The target is a probable 2-phosphosulfolactate phosphatase from Microbacteriaceae.

Target sequence: MHDQSQYQVRFDWGVDGAARVGADVDVFVVVDVLGTDGQDGDGGIPEGYVADDVPAGVAIVAGSLRNRTAVAEWVLARQARKGERVIVAVIAVGDSGGDGIRFAVEDQFGAGAVIDALAAAGIDYCSPEAAAACASFTALRTGIGHLISASANGRRLLEQGRGHEVHLAAELDVSGEVPVVKE

Starting nanobody, numbered sequentially along the chain: QVQLVESGGGLVQAGGSLRLSCAASGATHDLRVMTWFRQAPGKEREFVAAVILPTGSTTYLPSVKGRFTISRDNAKNTVYLQMSSLKPEDTAVYYCGGFLRGSGPGGDNDIYWGQGTQVTVSS

Backbone model:
């Protein structure tokens, strides 16, 4: 097997990535730290992630730097209610262009932050892909606000006079809300 | 391995109270969640309550929220379910479950269950 299907915590990019790692997944956590096209400050889930073929019983929630711990607790509570292990796919949205997904470093940091919080909660059987995203966050955590501002999307928003959105998105663990797209 | 032993079940009149205990022993340092499920005859088992051990956060089946309280005693590795305002429909075998931290590729489910304790609520 040359995929992530053996792991409890998986990581990939975009809608196609969700399909690649989504076998038997209980929860998708979709991460879009700076949003696209002026989404609200909490970073809602882009359209396209609510696919008609998502099975009943699969949850889709929004994760970010702001709610990473709340997301981990939400997942752990779902595991407790299920009475079985839950499988989690953390999906970094990235930038969408006409030809596919462009890398957005802030979404890797947000995904890594969620994976780190899941591990702290004991949901830690991570694929190498998830572990690498986690390591990128933990290694750079103390500078995360600067790194978000200095990212390509961060600089674009600052040039547009939208620096307040960048600063809000970079705040760590300040929200207890978990936006649920599908339960 | 972890062993879970429930106690405190019994017969009680409607409106009464019981306190269930679940004592954990063995390799308990890896426990992350302790949970209560129940199963009435002829029905599927049903989640009742859970406590997330690192944070103390709790969650409940909506029909028992406000009547049941899950709590823990870390010094004794024991979790309690305080049940009040009991109704005949709460009659079931109550099972304690423990979720351990996941480990290693291809590992078994790290979920352990007790043998159960009978709760009977008479009208």
């Amino acid at each position: 097997m040359h995929d992530q299907s053996q792991y409890q915590v998986r990581f990939d990019w975009g809608v196609d990535g969700a399909a690649r790692v989504g076998a038997d997944v209980d929860v998708f956590v979709v991460v879009d730290v700076l949003g696209t096209d002026g989404q609200d400050g909490d970073g809602g889930i882009p359209e396209g992630y609510v696919a008609d073929d998502v099975p009943a019983g699969v949850a889709i929630v929004a994760g970010s730097l702001r709610n990473r711990t709340a997301v981990a607790e939400w997942v752990l509570a779902r595991q407790a209610r299920k009475g079985e292990r839950v499988i989690v796919a953390v999906i970094a949205v990235g930038d969408s262009g006409g030809d596919g997904i462009r890398f957005a470093v802030e979404d890797q940091f947000g995904a890594g932050a969620v994976i780190d919080a899941l591990a702290a909660a004991g949901i830690d059987y991570c694929s190498p892909e998830a572990a690498a995203a986690c390591a990128s966050f933990t290694a750079l955590r103390t500078g995360i606000g600067h790194l978000i501002s200095a990212s390509a999307n961060g600089r674009r928003l600052l040039e547009q006079g939208r620096g307040h959105e960048v600063h809000l998105a970079a705040e760590l663990d300040v929200s207890g809300e978990v936006p649920v797209v599908k339960e | 391995q972890v062993q879970l032993v429930e106690s405190g079940g019994g017969l009680v009149q409607a409106g009464g109270s019981l306190r269930l205990s679940c004592a954990a022993s063995g390799a308990t340092h890896d426990l992350r969640v302790m949970t209560w499920f129940r199963q009435a005859p002829g029905k599927e088992r049903e989640f009742v309550a859970a406590v997330i051990l690192p944070t103390g956060s709790t969650t409940y089946l909506p029909s028992v929220k406000g009547r049941f309280t899950i709590s823990r005693d870390n010094a004794k590795n024991t979790v309690y379910l305080q049940m009040s305002s009991l109704k005949p429909e709460d009659t079931a075998v109550y099972y304690c479950g423990g979720f351990l931290r996941g480990s290693g590729p291809g590992g078994d489910n790290d979920i352990y269950w007790g043998q159960g304790t009978q709760v009977t609520v008479s009208s």

All structures and effects on binding described here are computed predictions, not measurements.

## Step 1: Positions 104 and 111

Mutating G to H at position 104 and I to F at position 111, both in CDR3, leaves predicted binding about the same. H104 rests against target Y125, which the glycine only grazed. F111 keeps the isoleucine's contact with target E84 and also reaches G83. The added bulk brings no apparent benefit, and the starting design remains the running best.

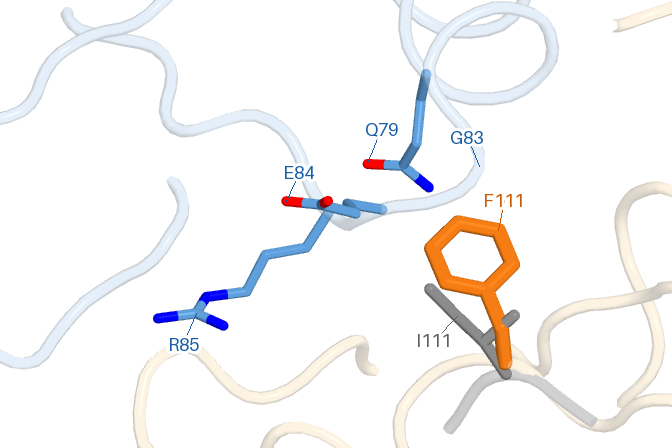
I to F at position 111 near target G83 and E84, with the old side chain gray, the new one orange and target residues blue. Here and below, any dashes link polar atoms that lie close in one sampled model; the text goes by what most predictions agree on, which may be fewer bonds.

## Step 2: Positions 32, 55 and 105

This step combines R to E at position 32 (CDR1), T to S at position 55 (CDR2) and P to I at position 105 (CDR3). The modelled interaction is essentially unchanged. The pose shifts, with binder residue 32 moving from target G122 to A121, and residue 105 from target Y125 to C126, A131 and C134. S55 still hydrogen-bonds to target E73, but binder R101 loses its salt bridge to target D124. Gains and losses may cancel, and nothing is kept.

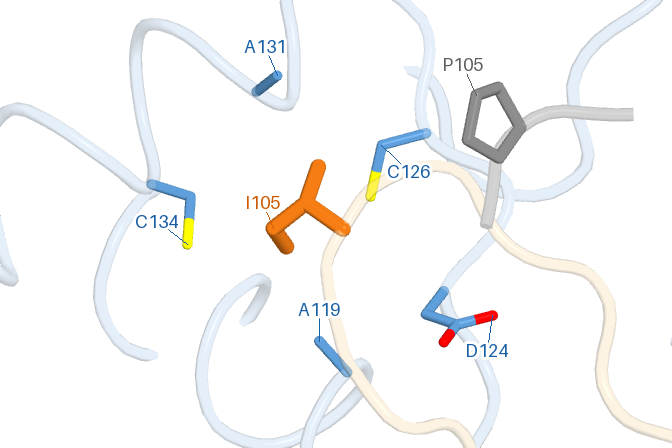
P to I at position 105 near target C126, A131 and C134, with the old binder laid onto the new pose.

## Step 3: Position 55

T to N at position 55 makes no appreciable difference to predicted binding. Like threonine, asparagine lies against target E73 and donates a hydrogen bond to it, although neighbouring binder S57 loses its own bond to that glutamate. The running best keeps threonine.

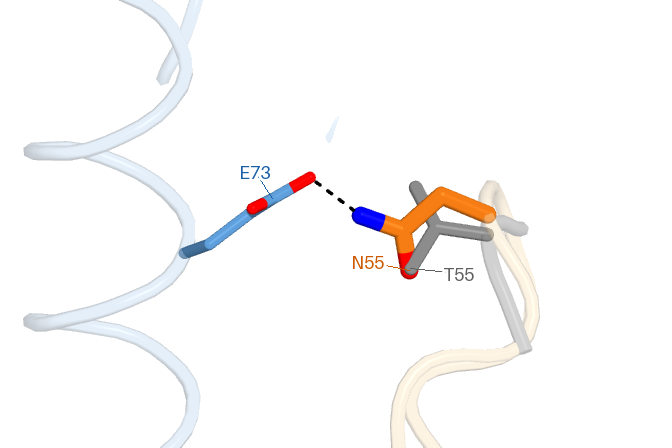
T to N at position 55 beside target E73.

## Step 4: Position 52

With I to L at position 52, in CDR2, the modelled interaction gets stronger. Isoleucine contacted target L76, whereas leucine spans E73, L76 and A77 on the same helix. Binder V33 also gains contact with target A80, and binder R32 moves from target G122 to A121. Leucine is the same size but branches farther from the backbone, which probably fits this largely nonpolar face more closely. This design becomes the running best.

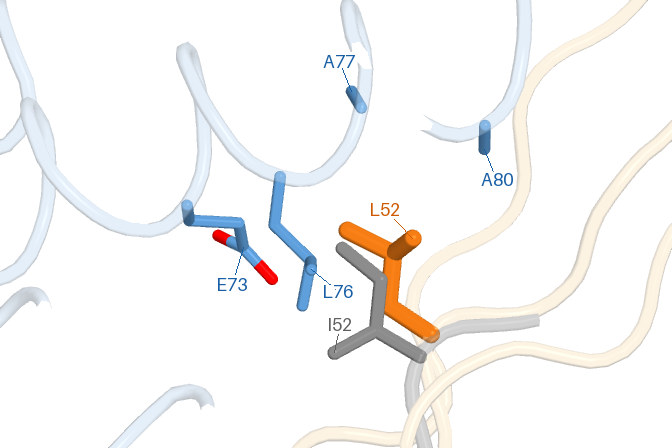
I to L at position 52 with target E73, L76, A77 and A80.

## Step 5: Position 54

After P to V at position 54, in CDR2, the nanobody is predicted to bind worse. Neither residue makes steady contact with the target, but binder V33 loses its hold on target A80. Valine may give up proline's backbone restraint without adding an interaction in return, though the contacts do not establish this. The mutation is dropped.

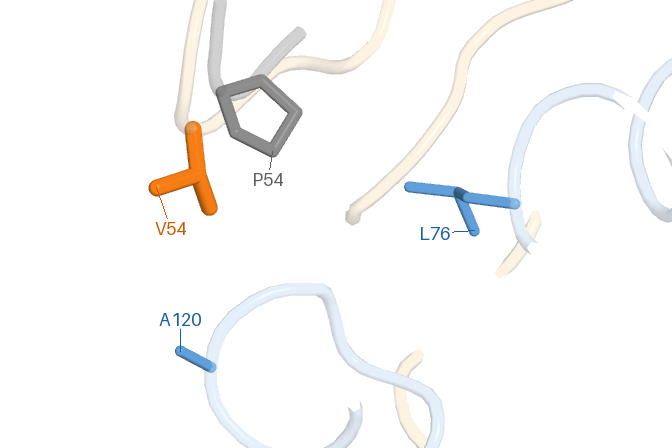
P to V at position 54, with target L76 and A120.

## Step 6: Position 57

Predicted binding holds steady with S to T at position 57, in CDR2. Serine hydrogen-bonds to target E73, while threonine only brushes it, suggesting that this particular bond contributes little. Serine stays.

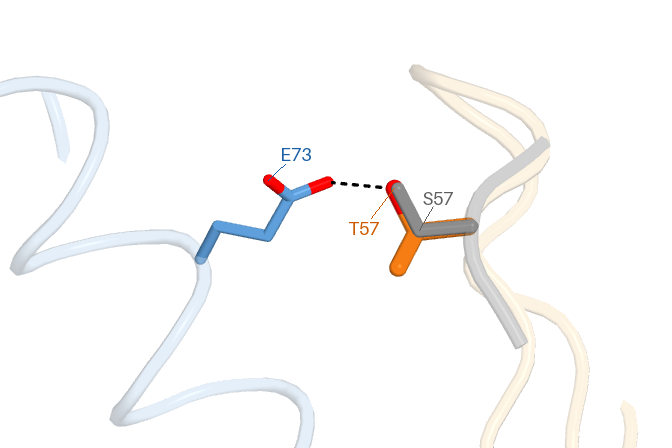
S to T at position 57 near target E73.

## Step 7: Positions 106 and 109

Two CDR3 mutations, G to H at position 106 and N to K at position 109, leave the modelled interaction much as it was. Binder G106 grazed target Y125, and binder N109 hydrogen-bonded to the backbone of target G122. Neither replacement engages the target steadily. New contacts elsewhere, including a backbone hydrogen bond from binder L100 to target R85, may compensate. The pair is not carried forward.

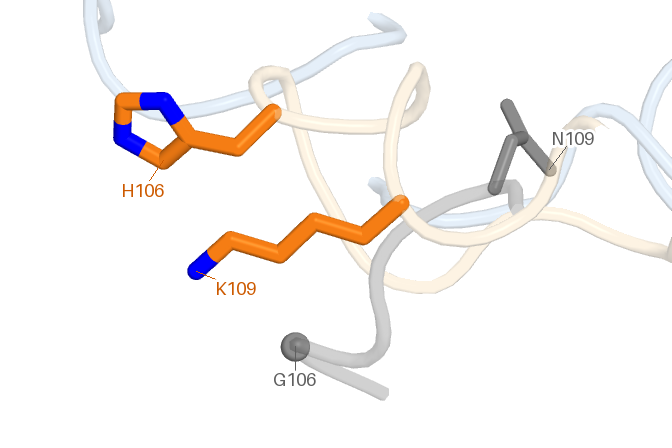
N to K at position 109 and G to H at position 106, with the old binder laid onto the new pose and no target residue close enough to draw.

## Step 8: Position 109

On its own, N to T at position 109 has no clear effect on predicted binding. The bond to the target's G122 backbone disappears again, while binder R32 and P54 settle against target G122 and L76, respectively. The asparagine's bond appears dispensable, and the running best is unchanged.

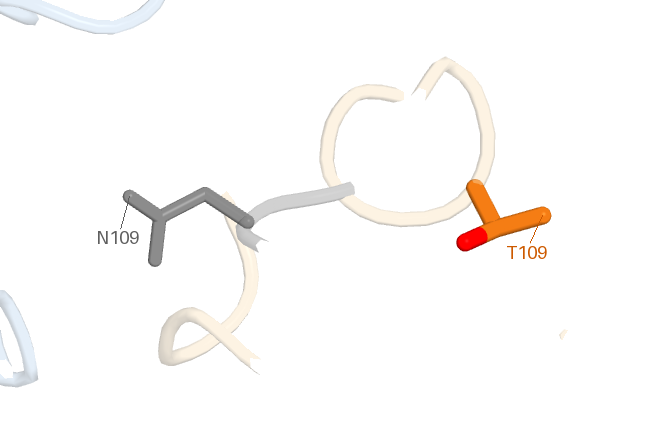
N to T at position 109, with the old binder laid onto the new pose and no target residue close enough to draw.

## Step 9: Positions 59 and 109

The modelled interaction gets weaker with T to W at position 59, in CDR2, and N to H at position 109. Where threonine skimmed target R81, tryptophan lies on L76 and A77, and H109 has no steady contact. Binder R32, V33 and L52 lose their respective contacts with target A121, A80 and E73. Since other replacements at 109 are tolerated, crowding by the large indole is the likelier cause, although it is not tested alone. Both mutations are discarded.

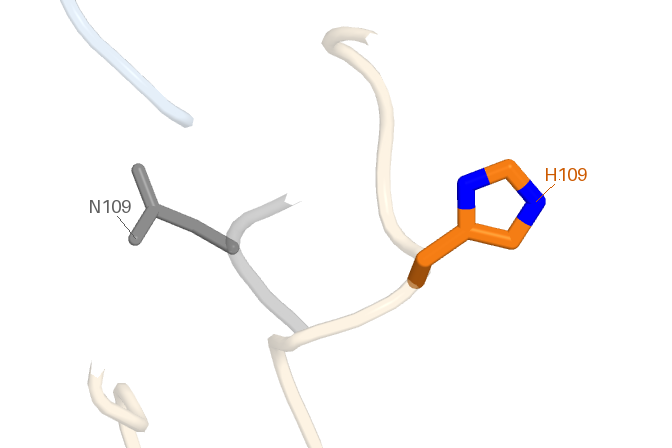
N to H at position 109, with the old binder laid onto the new pose and no target residue close enough to draw.

## Step 10: Positions 57 and 102

Combining S to L at position 57 with G to A at position 102, in CDR3, gives a design predicted to bind worse. Leucine cannot replace serine's hydrogen bond to target E73. A102 contacts target Y125 but lacks the glycine's backbone bond to D124. The pose shifts, separating binder L52 from target A77 and breaking the bond from binder T55 to target E73. Nonpolar groups may suit these polar surroundings poorly, but either mutation could be responsible. Neither is kept.

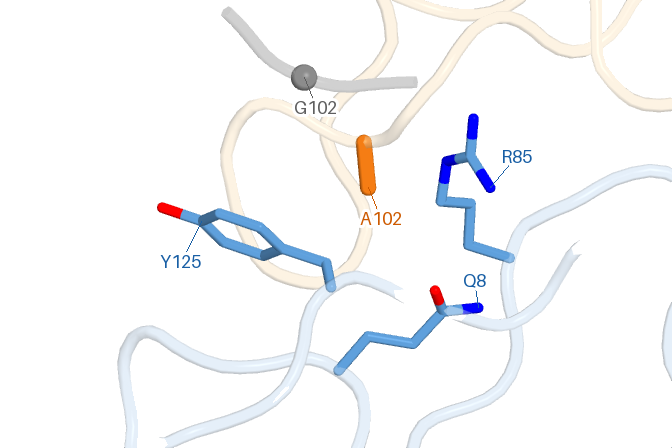
G to A at position 102 with target Q8, R85 and Y125, the old binder laid onto the new pose.

## Step 11: Position 106

G to D at position 106 is roughly neutral for predicted binding. The glycine's glancing contact with target Y125 is lost, and the carboxylate finds no steady partner on the target. The running best retains glycine.

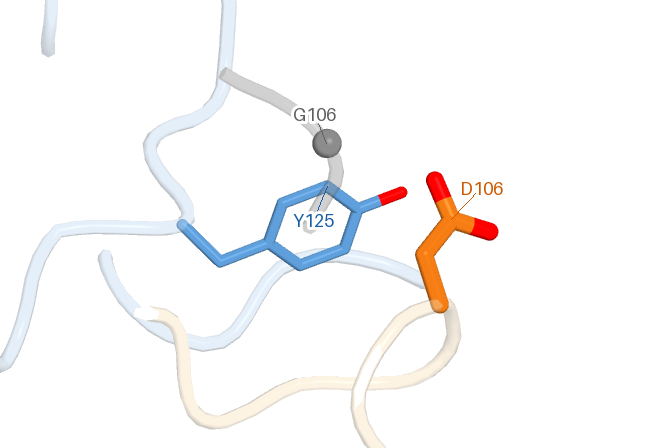
G to D at position 106, with target Y125.

## Step 12: Positions 102 and 107

With G to T at position 102 and G to P at position 107, both in CDR3, the modelled interaction gets much stronger. Binder G102 offered a backbone bond to target D124. T102 hydrogen-bonds to target Q8 and to the backbone of G122, D124 and Y125, while nestling against Q8 and R85. Binder residue 107 stays peripheral, moving from target D124 and Y125 toward R85, and the backbone of binder G104 now bonds to that arginine.

Threonine's hydroxyl, which alanine lacks, plausibly suits this cluster of polar groups, and proline may steady the loop. Their contributions are not separated, and both enter the running best.

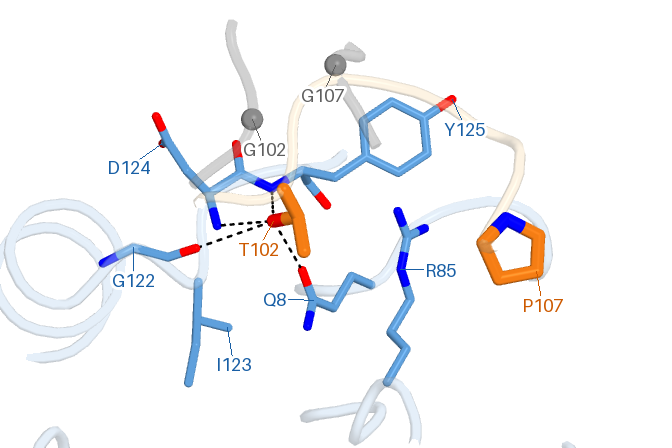
G to T at position 102 and G to P at position 107, with target Q8, R85 and G122 through Y125.

## Step 13: Positions 32, 54 and 55

The mutations are R to V at position 32, P to R at position 54 and T to S at position 55. Together they yield a nanobody predicted to bind better. V32 largely withdraws from target A121 and G122, where the arginine lay. R54 trades proline's contact with target L76 for a salt bridge to E73, and it also lies against A120 and hydrogen-bonds to its backbone. S55 preserves threonine's bond to target E73 with less close contact.

Unlike valine in step 5, arginine at 54 has the reach and charge to link these two helical stretches. That may explain the gain, but no variant isolates it. All three mutations join the running best.

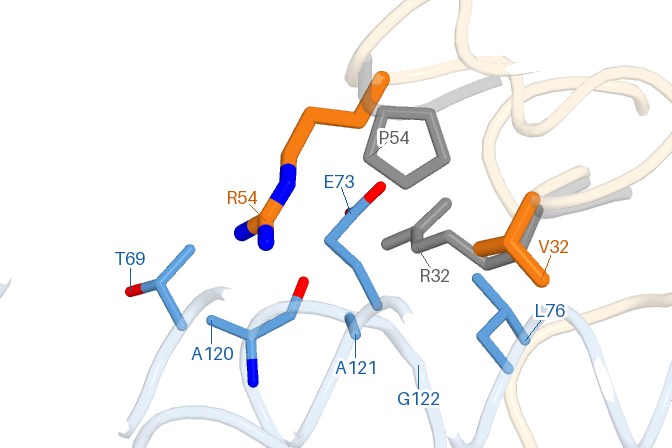
R to V at position 32 and P to R at position 54, with target E73, L76 and A120 through G122.

## Step 14: Positions 57, 59 and 105

Little changes in predicted binding with S to N at position 57, T to L at position 59 and P to M at position 105. N57 hydrogen-bonds to target E73, which serine by now only brushes. L59 swaps threonine's hydrogen bond to target R81 for nonpolar contact with A77 and R81. M105 gives up proline's contact with target Y125, and binder R101 loses its salt bridge to target D124. These trades seem to balance, and none is adopted.

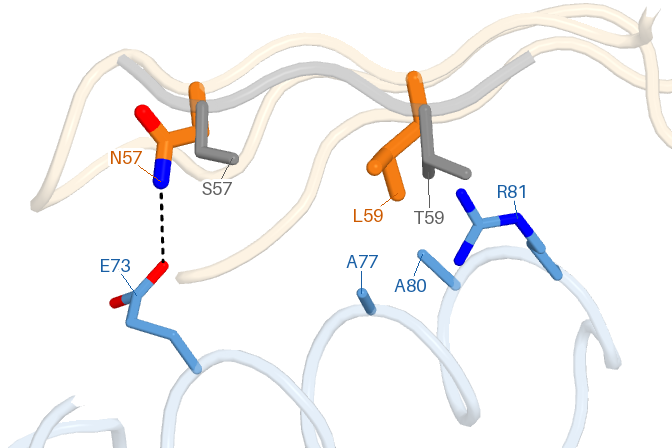
T to L at position 59 and S to N at position 57, with target E73, A77 and R81.

## Step 15: Position 110

The modelled interaction stays level after D to N at position 110, in CDR3. A hydrogen bond replaces the salt bridge to target R85, and binder N109 also bonds to that arginine. Neutral polar groups can apparently stand in for the charge here. Aspartate is retained.

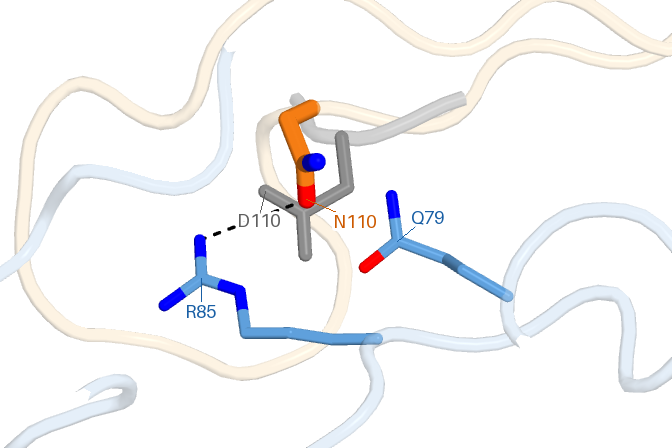
D to N at position 110 near target Q79 and R85.

## What the predictions favor

The best design overall comes from step 13 and is predicted to bind far better than the start, with a confidently modelled interface. It carries V32, L52, R54, S55, T102 and P107.

Final sequence: QVQLVESGGGLVQAGGSLRLSCAASGATHDLVVMTWFRQAPGKEREFVAAVLLRSGSTTYLPSVKGRFTISRDNAKNTVYLQMSSLKPEDTAVYYCGGFLRTSGPGPDNDIYWGQGTQVTVSS

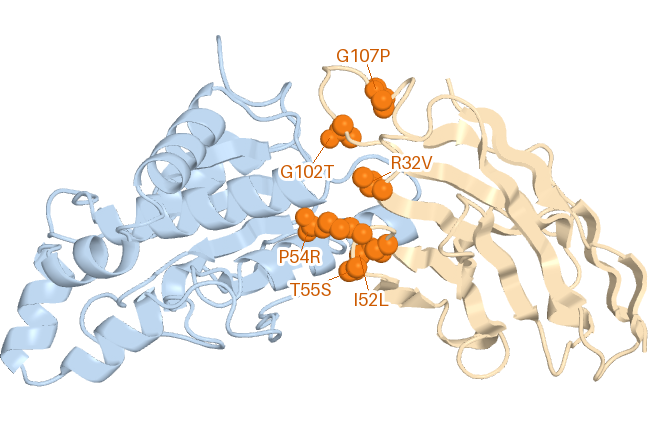
The final complex, with the target pale blue, the binder pale orange and side chains that differ from the start as orange spheres.

Along the target's helix from E73 to R81, the predictions favor well-fitted hydrophobic side chains. Binder L52, the only gain traced to a single mutation, lies beside V33 over target L76, A77 and A80. Binder F37, F47 and F99, never varied, extend the coverage toward target E84. At target E73, the favored arrangement is a long, positive side chain at binder position 54 and a small hydrogen-bond donor at 55.

Among the target's Q8, R85 and G122 to D124, the predictions favor a compact hydroxyl-bearing residue at binder position 102, here threonine accompanied by P107. Binder R101 and D110 pair with target D124 and R85, though neither salt bridge appears essential. The replacements tried at binder positions 104, 105, 106, 109 and 111 bring no predicted gain.

The predictions argue against valine at binder position 54. Less certainly, because they appear only in combinations, they also disfavor tryptophan at 59, leucine at 57 and alanine at 102.